# Side-chain replacements in a nanobody against an MmcQ/YjbR family protein

A helix-borne methionine, grouped with a valine and two leucines, marked the site on the target, an MmcQ/YjbR family DNA-binding protein from Alphaproteobacteria. Acidic residues, a histidine and an arginine accompanied this hydrophobic patch. All structures and outcomes here reflect how a predictive model saw the interface, and none was measured experimentally.

Target sequence: MTTRDLTNKICASLPGSENSDPWKDVGKSADHDGPRHDVWKIGGKMYACVGSKTPGVSVKTDSIETAQMLIDVGLGTKAPYFHRSWVLLNEDVDEDELRHRLIGAYKIIRGKLTKKAQAALPPFEG

Starting nanobody: DVQLQASGGGSVQAGGSLRLSCVASQNISSLYGIGWYRQVPGSQRERVALIRRKGIVYAGSVEGRFTISRDNAKNSIYLQMNNLKPEDSAVYYCRAYSRGAYWGQGTQVTVSS

The two are predicted to dock like this:
Amino acid sequence: MTTRDLTNKICASLPGSENSDPWKDVGKSADHDGPRHDVWKIGGKMYACVGSKTPGVSVKTDSIETAQMLIDVGLGTKAPYFHRSWVLLNEDVDEDELRHRLIGAYKIIRGKLTKKAQAALPPFEG
Amino acid sequence: DVQLQASGGGSVQAGGSLRLSCVASQNISSLYGIGWYRQVPGSQRERVALIRRKGIVYAGSVEGRFTISRDNAKNSIYLQMNNLKPEDSAVYYCRAYSRGAYWGQGTQVTVSS
Repeated sequence: MTTRDLTNKICASLPGSENSDPWKDVGKSADHDGPRHDVWKIGGKMYACVGSKTPGVSVKTDSIETAQMLIDVGLGTKAPYFHRSWVLLNEDVDEDELRHRLIGAYKIIRGKLTKKAQAALPPFEG
Repeated sequence: DVQLQASGGGSVQAGGSLRLSCVASQNISSLYGIGWYRQVPGSQRERVALIRRKGIVYAGSVEGRFTISRDNAKNSIYLQMNNLKPEDSAVYYCRAYSRGAYWGQGTQVTVSS
């Protein structure tokens, strides 16, 4: 199972989580080559992204310090085009760690939504 | 949580040596990383040496003079500091990485010229 497949499986299981491919929406032609992007959102806000060309998965973390920790220990690299609190997790990160980081990212972004927006979502127990 | 206890700081003349120790409360072989940072007053903490699963990394300013090592049986890491210079004077902290990052209490190293 690829990192993309596992990420998509985990994120699809999270309540109210939505997948999109913004590049496919912009390019309406069927000749858009290469793997699609998988952008995962909660309440319209991105929490994880699997890019079309770059290996690994970009995830929101709770702080610049957490993102730097993951980089320092060799589990990820700087996520290009994202705030420094995001990290690009390597493809060799084990499933338990990937799941932990994806659920963490989901919780962070869900928690930043307004209380009204959160109440409109399916419940999440954690 | 990982509890860390650092020791071995002290005063030494330039050119001397010192060995820092840090004991962890959990099996250090299960950590993503463990190592040493230092802080000079008025500056941010900087990485000195870090054991990661993919290898050891040193700050350029200490490479060749400092050696990090570990003893899994004692849940301990060490920093052998040779050819010490006044600019090595700092509070040294051990740090462990698992799901989170954890700091030990600092130990003062003072190198007099």

Residues were numbered sequentially along each chain, not by an antibody convention. Each design was made from the baseline, the best design up to that point, and compared with it. All replacements were in the nanobody.

## Gly33→Trp and Ala101→Val

Gly33 in CDR1 grazed target Val73, and Ala101 in CDR3 rested against target Met69. Enlarging both made the modelled interaction much weaker. No reliable pose emerged. Tryptophan may have been too bulky for the space left by glycine, although its effect was not isolated.

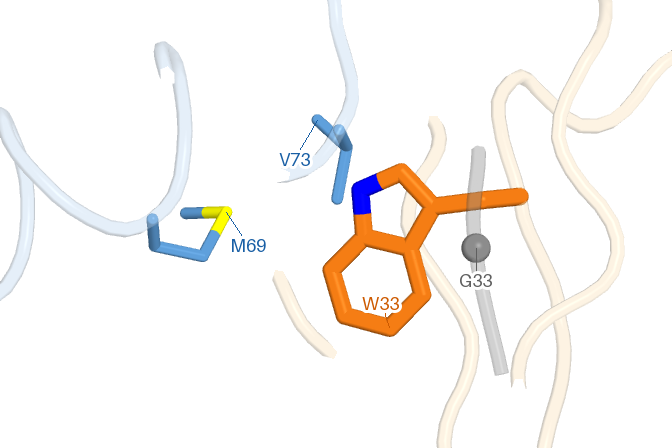
Gly33→Trp, with the old residue in gray, the new side chain in orange and target Met69 and Val73 in blue. The close-ups each come from a single predicted structure, whose polar contacts are dashed; the text goes by what most predictions agree on, which may be fewer bonds.

## Tyr32→Ser

Tyr32 in CDR1 lay against target Val73, Leu75 and Glu97 and hydrogen-bonded to the last. With serine, the modelled interaction weakened. Ser32 only brushed Leu75, and nanobody Arg99 lost its salt bridge to target Asp96. Nanobody Tyr97 gained contacts with target Leu70, Leu75 and Glu97, but these apparently did not compensate for the missing ring.

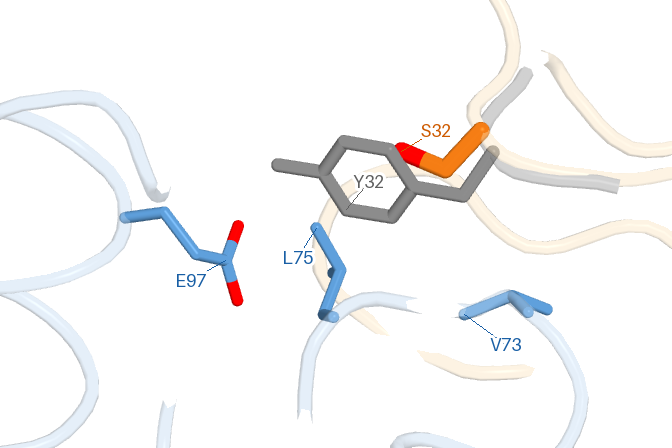
Tyr32→Ser beside target Val73, Leu75 and Glu97.

## Tyr58→Leu and Tyr97→Leu

Tyr58 in CDR2 had no persistent target contact, whereas Tyr97 in CDR3 covered target Met69 and Val73. The two leucines gave a weaker modelled interaction. Leu97 kept both partners and Leu58 still had none, so the contacts did not explain the decline.

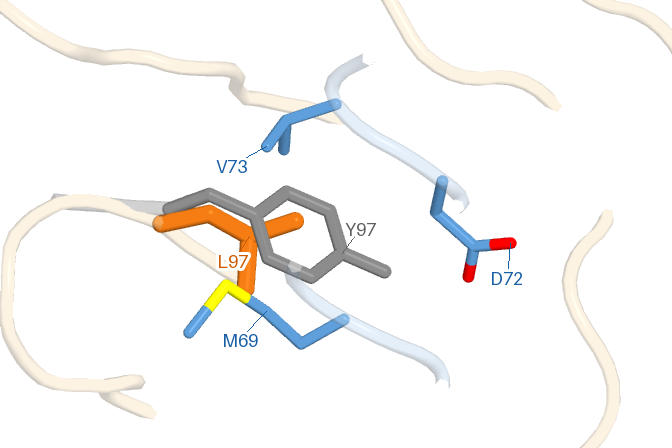
Tyr97→Leu with target Met69, Asp72 and Val73.

## Tyr32→Leu and Arg52→Thr

Tyr32 spanned target Val73, Leu75 and Glu97, while Arg52 in CDR2 leaned on Val73. The modelled interaction became weaker in this design. Both new side chains preserved the hydrophobic contacts, but Leu32 no longer engaged Glu97. Losing the tyrosine hydroxyl may have contributed, as may the shortening at position 52.

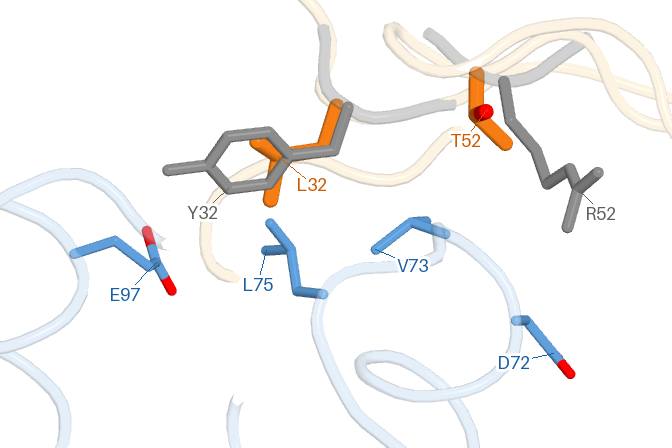
Tyr32→Leu and Arg52→Thr near target Asp72, Val73, Leu75 and Glu97.

## Gly100→Leu and Ala101→Phe

Both CDR3 residues met target Met69, Gly100 only marginally. Replacing them left the modelled interaction essentially unchanged, and the baseline was retained. Phe101 reached target Met69 and Leu70, while Leu100 found no steady partner. Gains elsewhere, including a hydrogen bond from Tyr32 to target Asp94, were perhaps offset by losses: Tyr32 gave up its bond to target Glu97, and Arg99 its bridge to target Asp96.

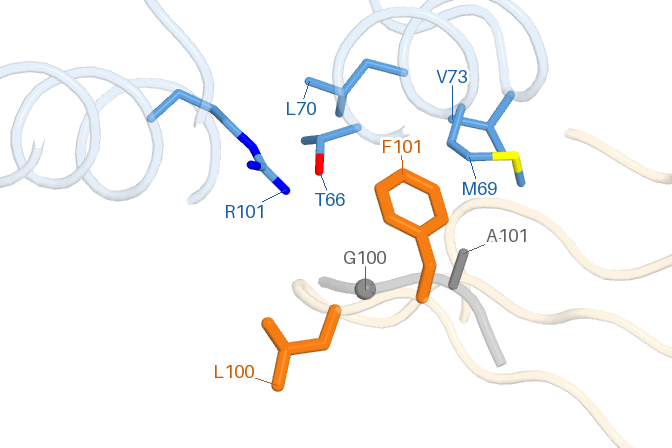
Gly100→Leu and Ala101→Phe with target Thr66, Met69, Leu70, Val73 and Arg101.

## Tyr32→Leu and Ser98→Leu

Tyr32 contacted target Val73, Leu75 and Glu97, and Ser98 in CDR3 skimmed target Met69 and Arg101. Together these replacements weakened the modelled interaction. Leu32 again lacked the Glu97 contact, and Leu98 scarcely reached Arg101, so its added bulk probably offered little in return.

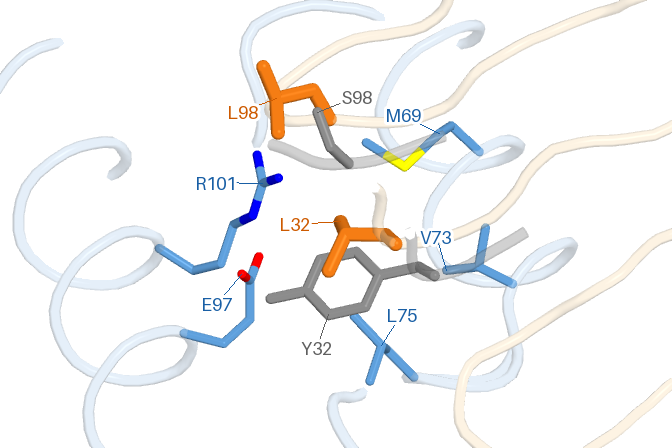
Tyr32→Leu and Ser98→Leu among target Met69, Val73, Leu75, Glu97 and Arg101.

## Ser98→Ala and Arg99→Tyr

Ser98 touched target Met69 and Arg101 lightly. Its CDR3 neighbour Arg99 formed salt bridges with target Asp96 and Glu97, packed against and hydrogen-bonded to His100, and made a backbone hydrogen bond with Arg101. The modelled interaction was far weaker after replacement, and the nanobody could not be placed with confidence. Removing a positive charge beside two carboxylates, while introducing a large rigid ring, was a plausible cause.

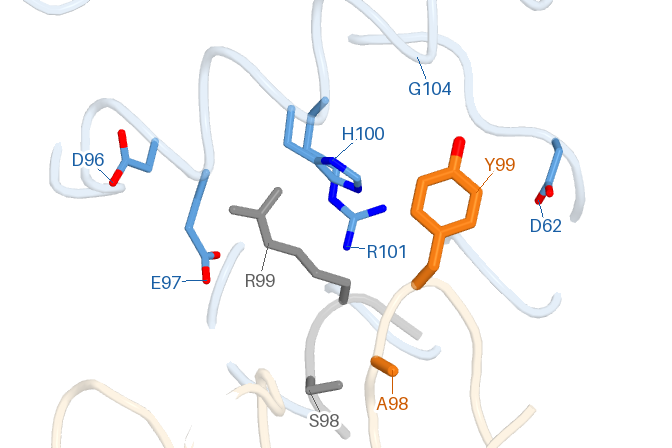
Ser98→Ala and Arg99→Tyr with target Asp96, Glu97, His100 and Arg101.

## Tyr32→Asn and Gly33→Ala

In CDR1, Tyr32 engaged target Val73, Leu75 and Glu97, with Gly33 just reaching Val73. A weaker modelled interaction resulted. Asn32 kept the Leu75 contact and the Glu97 hydrogen bond, and Ala33 settled against Val73, but Arg99 lost its bridge to target Asp96. Preserving the hydrogen bond therefore seemed insufficient to stand in for tyrosine here.

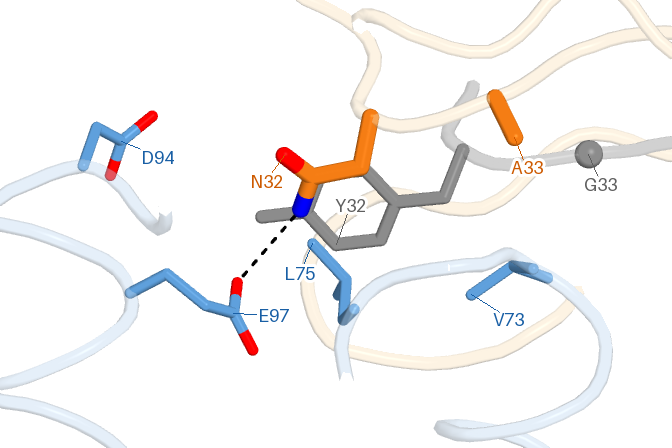
Tyr32→Asn and Gly33→Ala beside target Val73, Leu75, Asp94 and Glu97.

## Arg52→Tyr and Arg95→Tyr

Arg52 rested on target Val73, and Arg95 in CDR3 formed a salt bridge with target Glu65. Tyrosine at both positions weakened the modelled interaction greatly, leaving no dependable pose. Crowding at position 52 or the loss of two positive charges facing an acidic site could have been responsible.

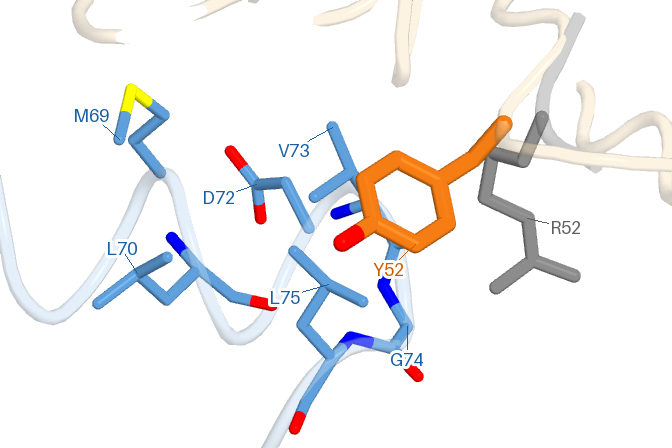
Arg52→Tyr, laid onto the baseline pose, with target Met69, Asp72, Val73, Gly74 and Leu75.

## Tyr32→Gly and Arg99→Met

Tyr32 and Arg99 shared target Glu97 as a partner, the former also touching Val73 and Leu75 and the latter Asp96, His100 and Arg101. This design's modelled interaction was much weaker, and its placement was uncertain. Neither glycine nor methionine could reproduce the original polar side-chain contacts, which probably left Glu97 poorly matched.

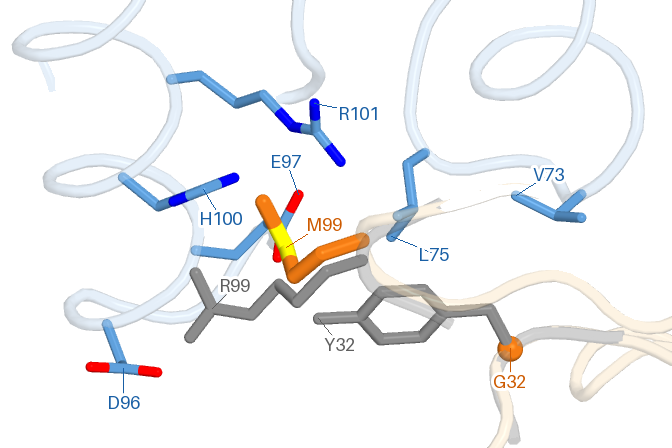
Tyr32→Gly and Arg99→Met, superimposed on the baseline pose, with target Val73, Leu75, Asp96, Glu97 and His100.

## Arg95→Tyr and Arg99→His

Both arginines formed salt bridges, Arg95 with target Glu65 and Arg99 with target Asp96 and Glu97. The modelled interaction grew stronger, and this design became the baseline.

Tyr95 lay on target Met69 and Val73. His99 fitted against target Asp96, Glu97 and His100, with a hydrogen bond to Glu97 and a backbone bond to His100. Tyr32 left target Val73 and moved its hydrogen bond to target Asp94, while framework Tyr37 reached Met69. Packing and hydrogen bonding apparently outweighed the lost salt bridges, although neither replacement could be credited alone. Positive charge was thus dispensable at both positions, and tyrosine at 95 was unlikely to explain the earlier loss of the pose by itself.

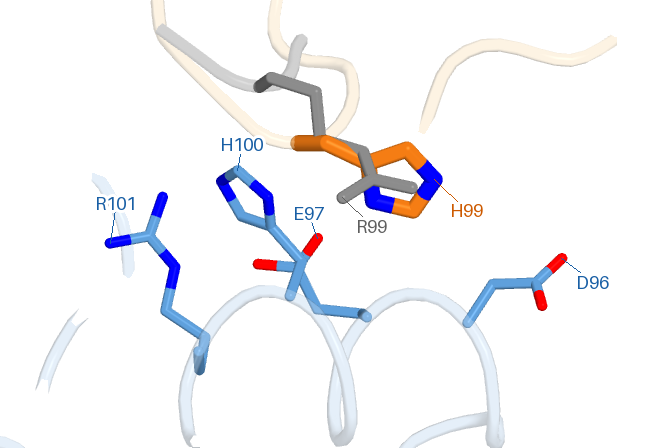
Arg99→His against target Asp96, Glu97, His100 and Arg101.

## Gly100→Glu

Nanobody Gly100 now made only glancing contact with target Arg101. Glutamate strengthened the modelled interaction and was carried forward. Glu100 formed a salt bridge with Arg101 and both packed against and hydrogen-bonded to target His100. This single replacement probably worked by giving a carboxylate to the basic corner of a largely acidic site, an opportunity that glycine and leucine could not use.

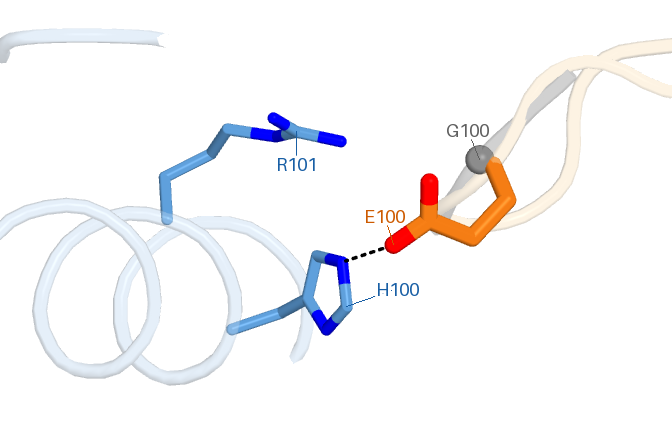
Gly100→Glu with target His100 and Arg101.

## Leu50→Arg and His99→Thr

Leu50 in CDR2 touched target Asp72, while His99 engaged target Asp96, Glu97, His100 and Arg101. The modelled interaction weakened sharply, and no trustworthy pose remained. Threonine may have been too short to replace the imidazole ring, or arginine too long for position 50 despite the nearby acid.

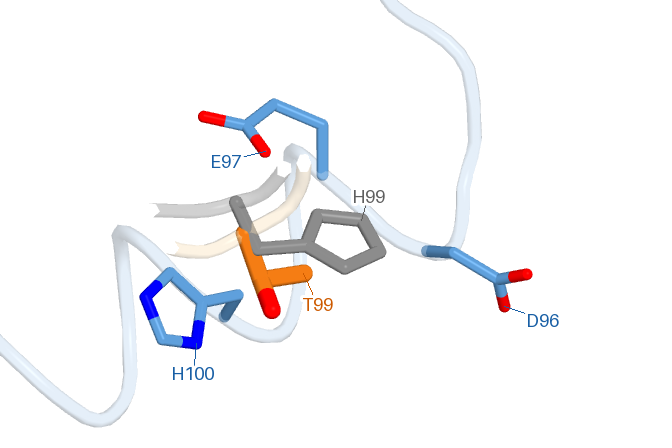
His99→Thr, overlaid on the baseline pose, with target Asp96, Glu97 and His100.

## Tyr97→Trp and His99→Tyr

In this baseline, Tyr97 sat against target Leu70, Val73, Leu75 and Glu97 and hydrogen-bonded to Glu97 and Arg101. His99 also bonded to Glu97. With the larger rings, the modelled interaction got weaker. Both packed extensively, but those hydrogen bonds disappeared, and Glu100 lost contact with target His100. Well-placed polar groups appeared to matter more here than additional aromatic surface.

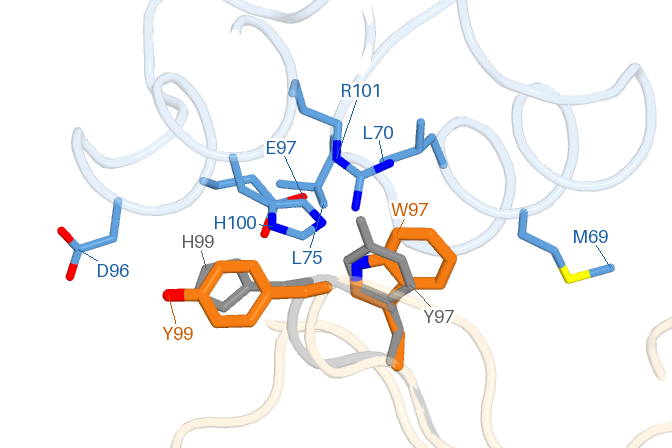
Tyr97→Trp and His99→Tyr among target Met69, Leu70, Leu75, Glu97, His100 and Arg101.

## Tyr95→Ser and Ala101→Val

Tyr95 covered target Met69 and Val73, whereas Ala101 no longer had a consistent partner. This pair yielded a stronger modelled interaction and entered the baseline. Ser95 hardly touched Met69, but nanobody Val101 and Tyr97 both closed onto it, and framework Trp103 reached target Glu65. Redistributing bulk may have improved the fit around the methionine enough to offset a lost hydrogen bond from framework Arg47 to the backbone of target Asp72, and the approach of Glu100 to the like-charged target Asp62.

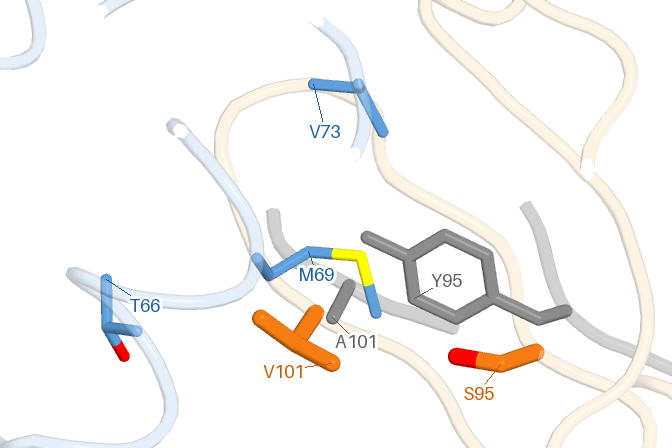
Tyr95→Ser and Ala101→Val beside target Thr66, Met69 and Val73.

## Tyr32→Thr and Val101→Leu

Tyr32 contacted target Leu75, Asp94 and Glu97, hydrogen-bonding to Asp94, and Val101 rested on target Met69. The modelled interaction stayed about level, so the baseline stood. Thr32 touched target Val73 and Leu75, while Leu101 reached target Glu65 as well as Met69. Nanobody Arg45 gained a salt bridge to Glu65 as nanobody Arg53 lost one to Asp94, suggesting that gains and losses roughly cancelled.

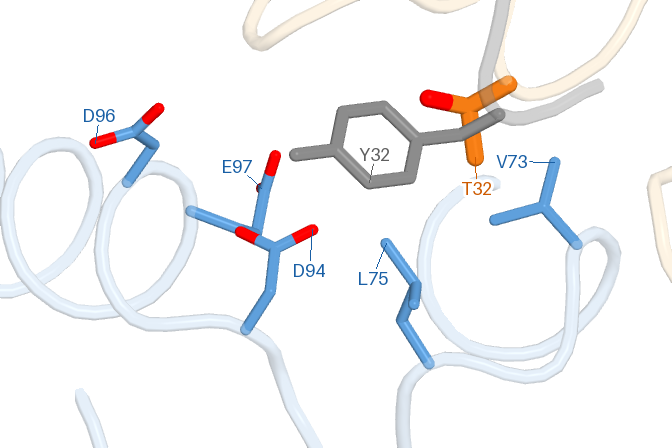
Tyr32→Thr with target Val73, Leu75, Asp94, Asp96 and Glu97.

## Arg95→Ser, Arg99→His, Gly100→Glu and Ala101→Val combined

The best design overall carried these four CDR3 replacements. Its interface was predicted with confidence, and its modelled interaction was much stronger than that of the starting nanobody.

Final nanobody: DVQLQASGGGSVQAGGSLRLSCVASQNISSLYGIGWYRQVPGSQRERVALIRRKGIVYAGSVEGRFTISRDNAKNSIYLQMNNLKPEDSAVYYCSAYSHEVYWGQGTQVTVSS

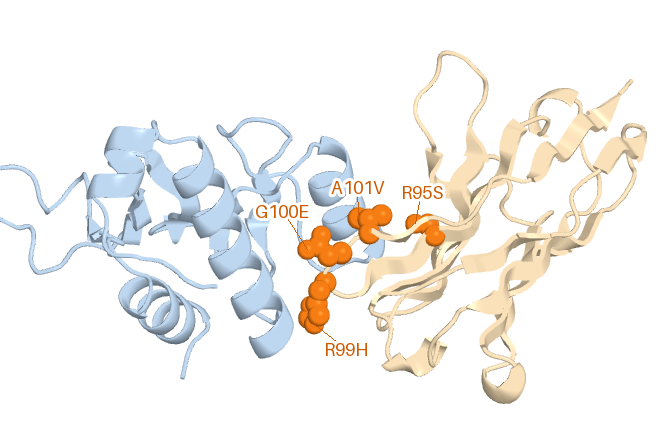
The final complex, with the target in pale blue, the nanobody in pale orange and side chains differing from the start as orange spheres.

The predictions favored a binder that covered the target's Met69, Leu70, Val73 and Leu75 while satisfying the polar residues around them. In CDR3, this meant tyrosine at 97 and histidine at 99, each combining packing with hydrogen bonds, and glutamate at 100 facing target His100 and Arg101. A small residue at 95 paired with valine at 101 suited target Met69. Nanobody Tyr32 linked target Leu75 with Asp94, CDR2 Arg53 and Lys54 paired with target Asp94 and Asp92 respectively, and framework Tyr37 and Trp103 added packing on Met69.

The predictions generally disfavored shrinking Tyr32, although threonine was tolerated alongside Leu101. Designs with leucine or tryptophan at 97, or with tyrosine, methionine or threonine at 99, also fared worse, as did those containing Trp33, Arg50 or Tyr52. Each of these came with a second replacement, so the individual cautions remained tentative. Overall, the modelled interaction appeared to depend more on close fit and locally matched polar groups than on abundant positive charge against an acidic site.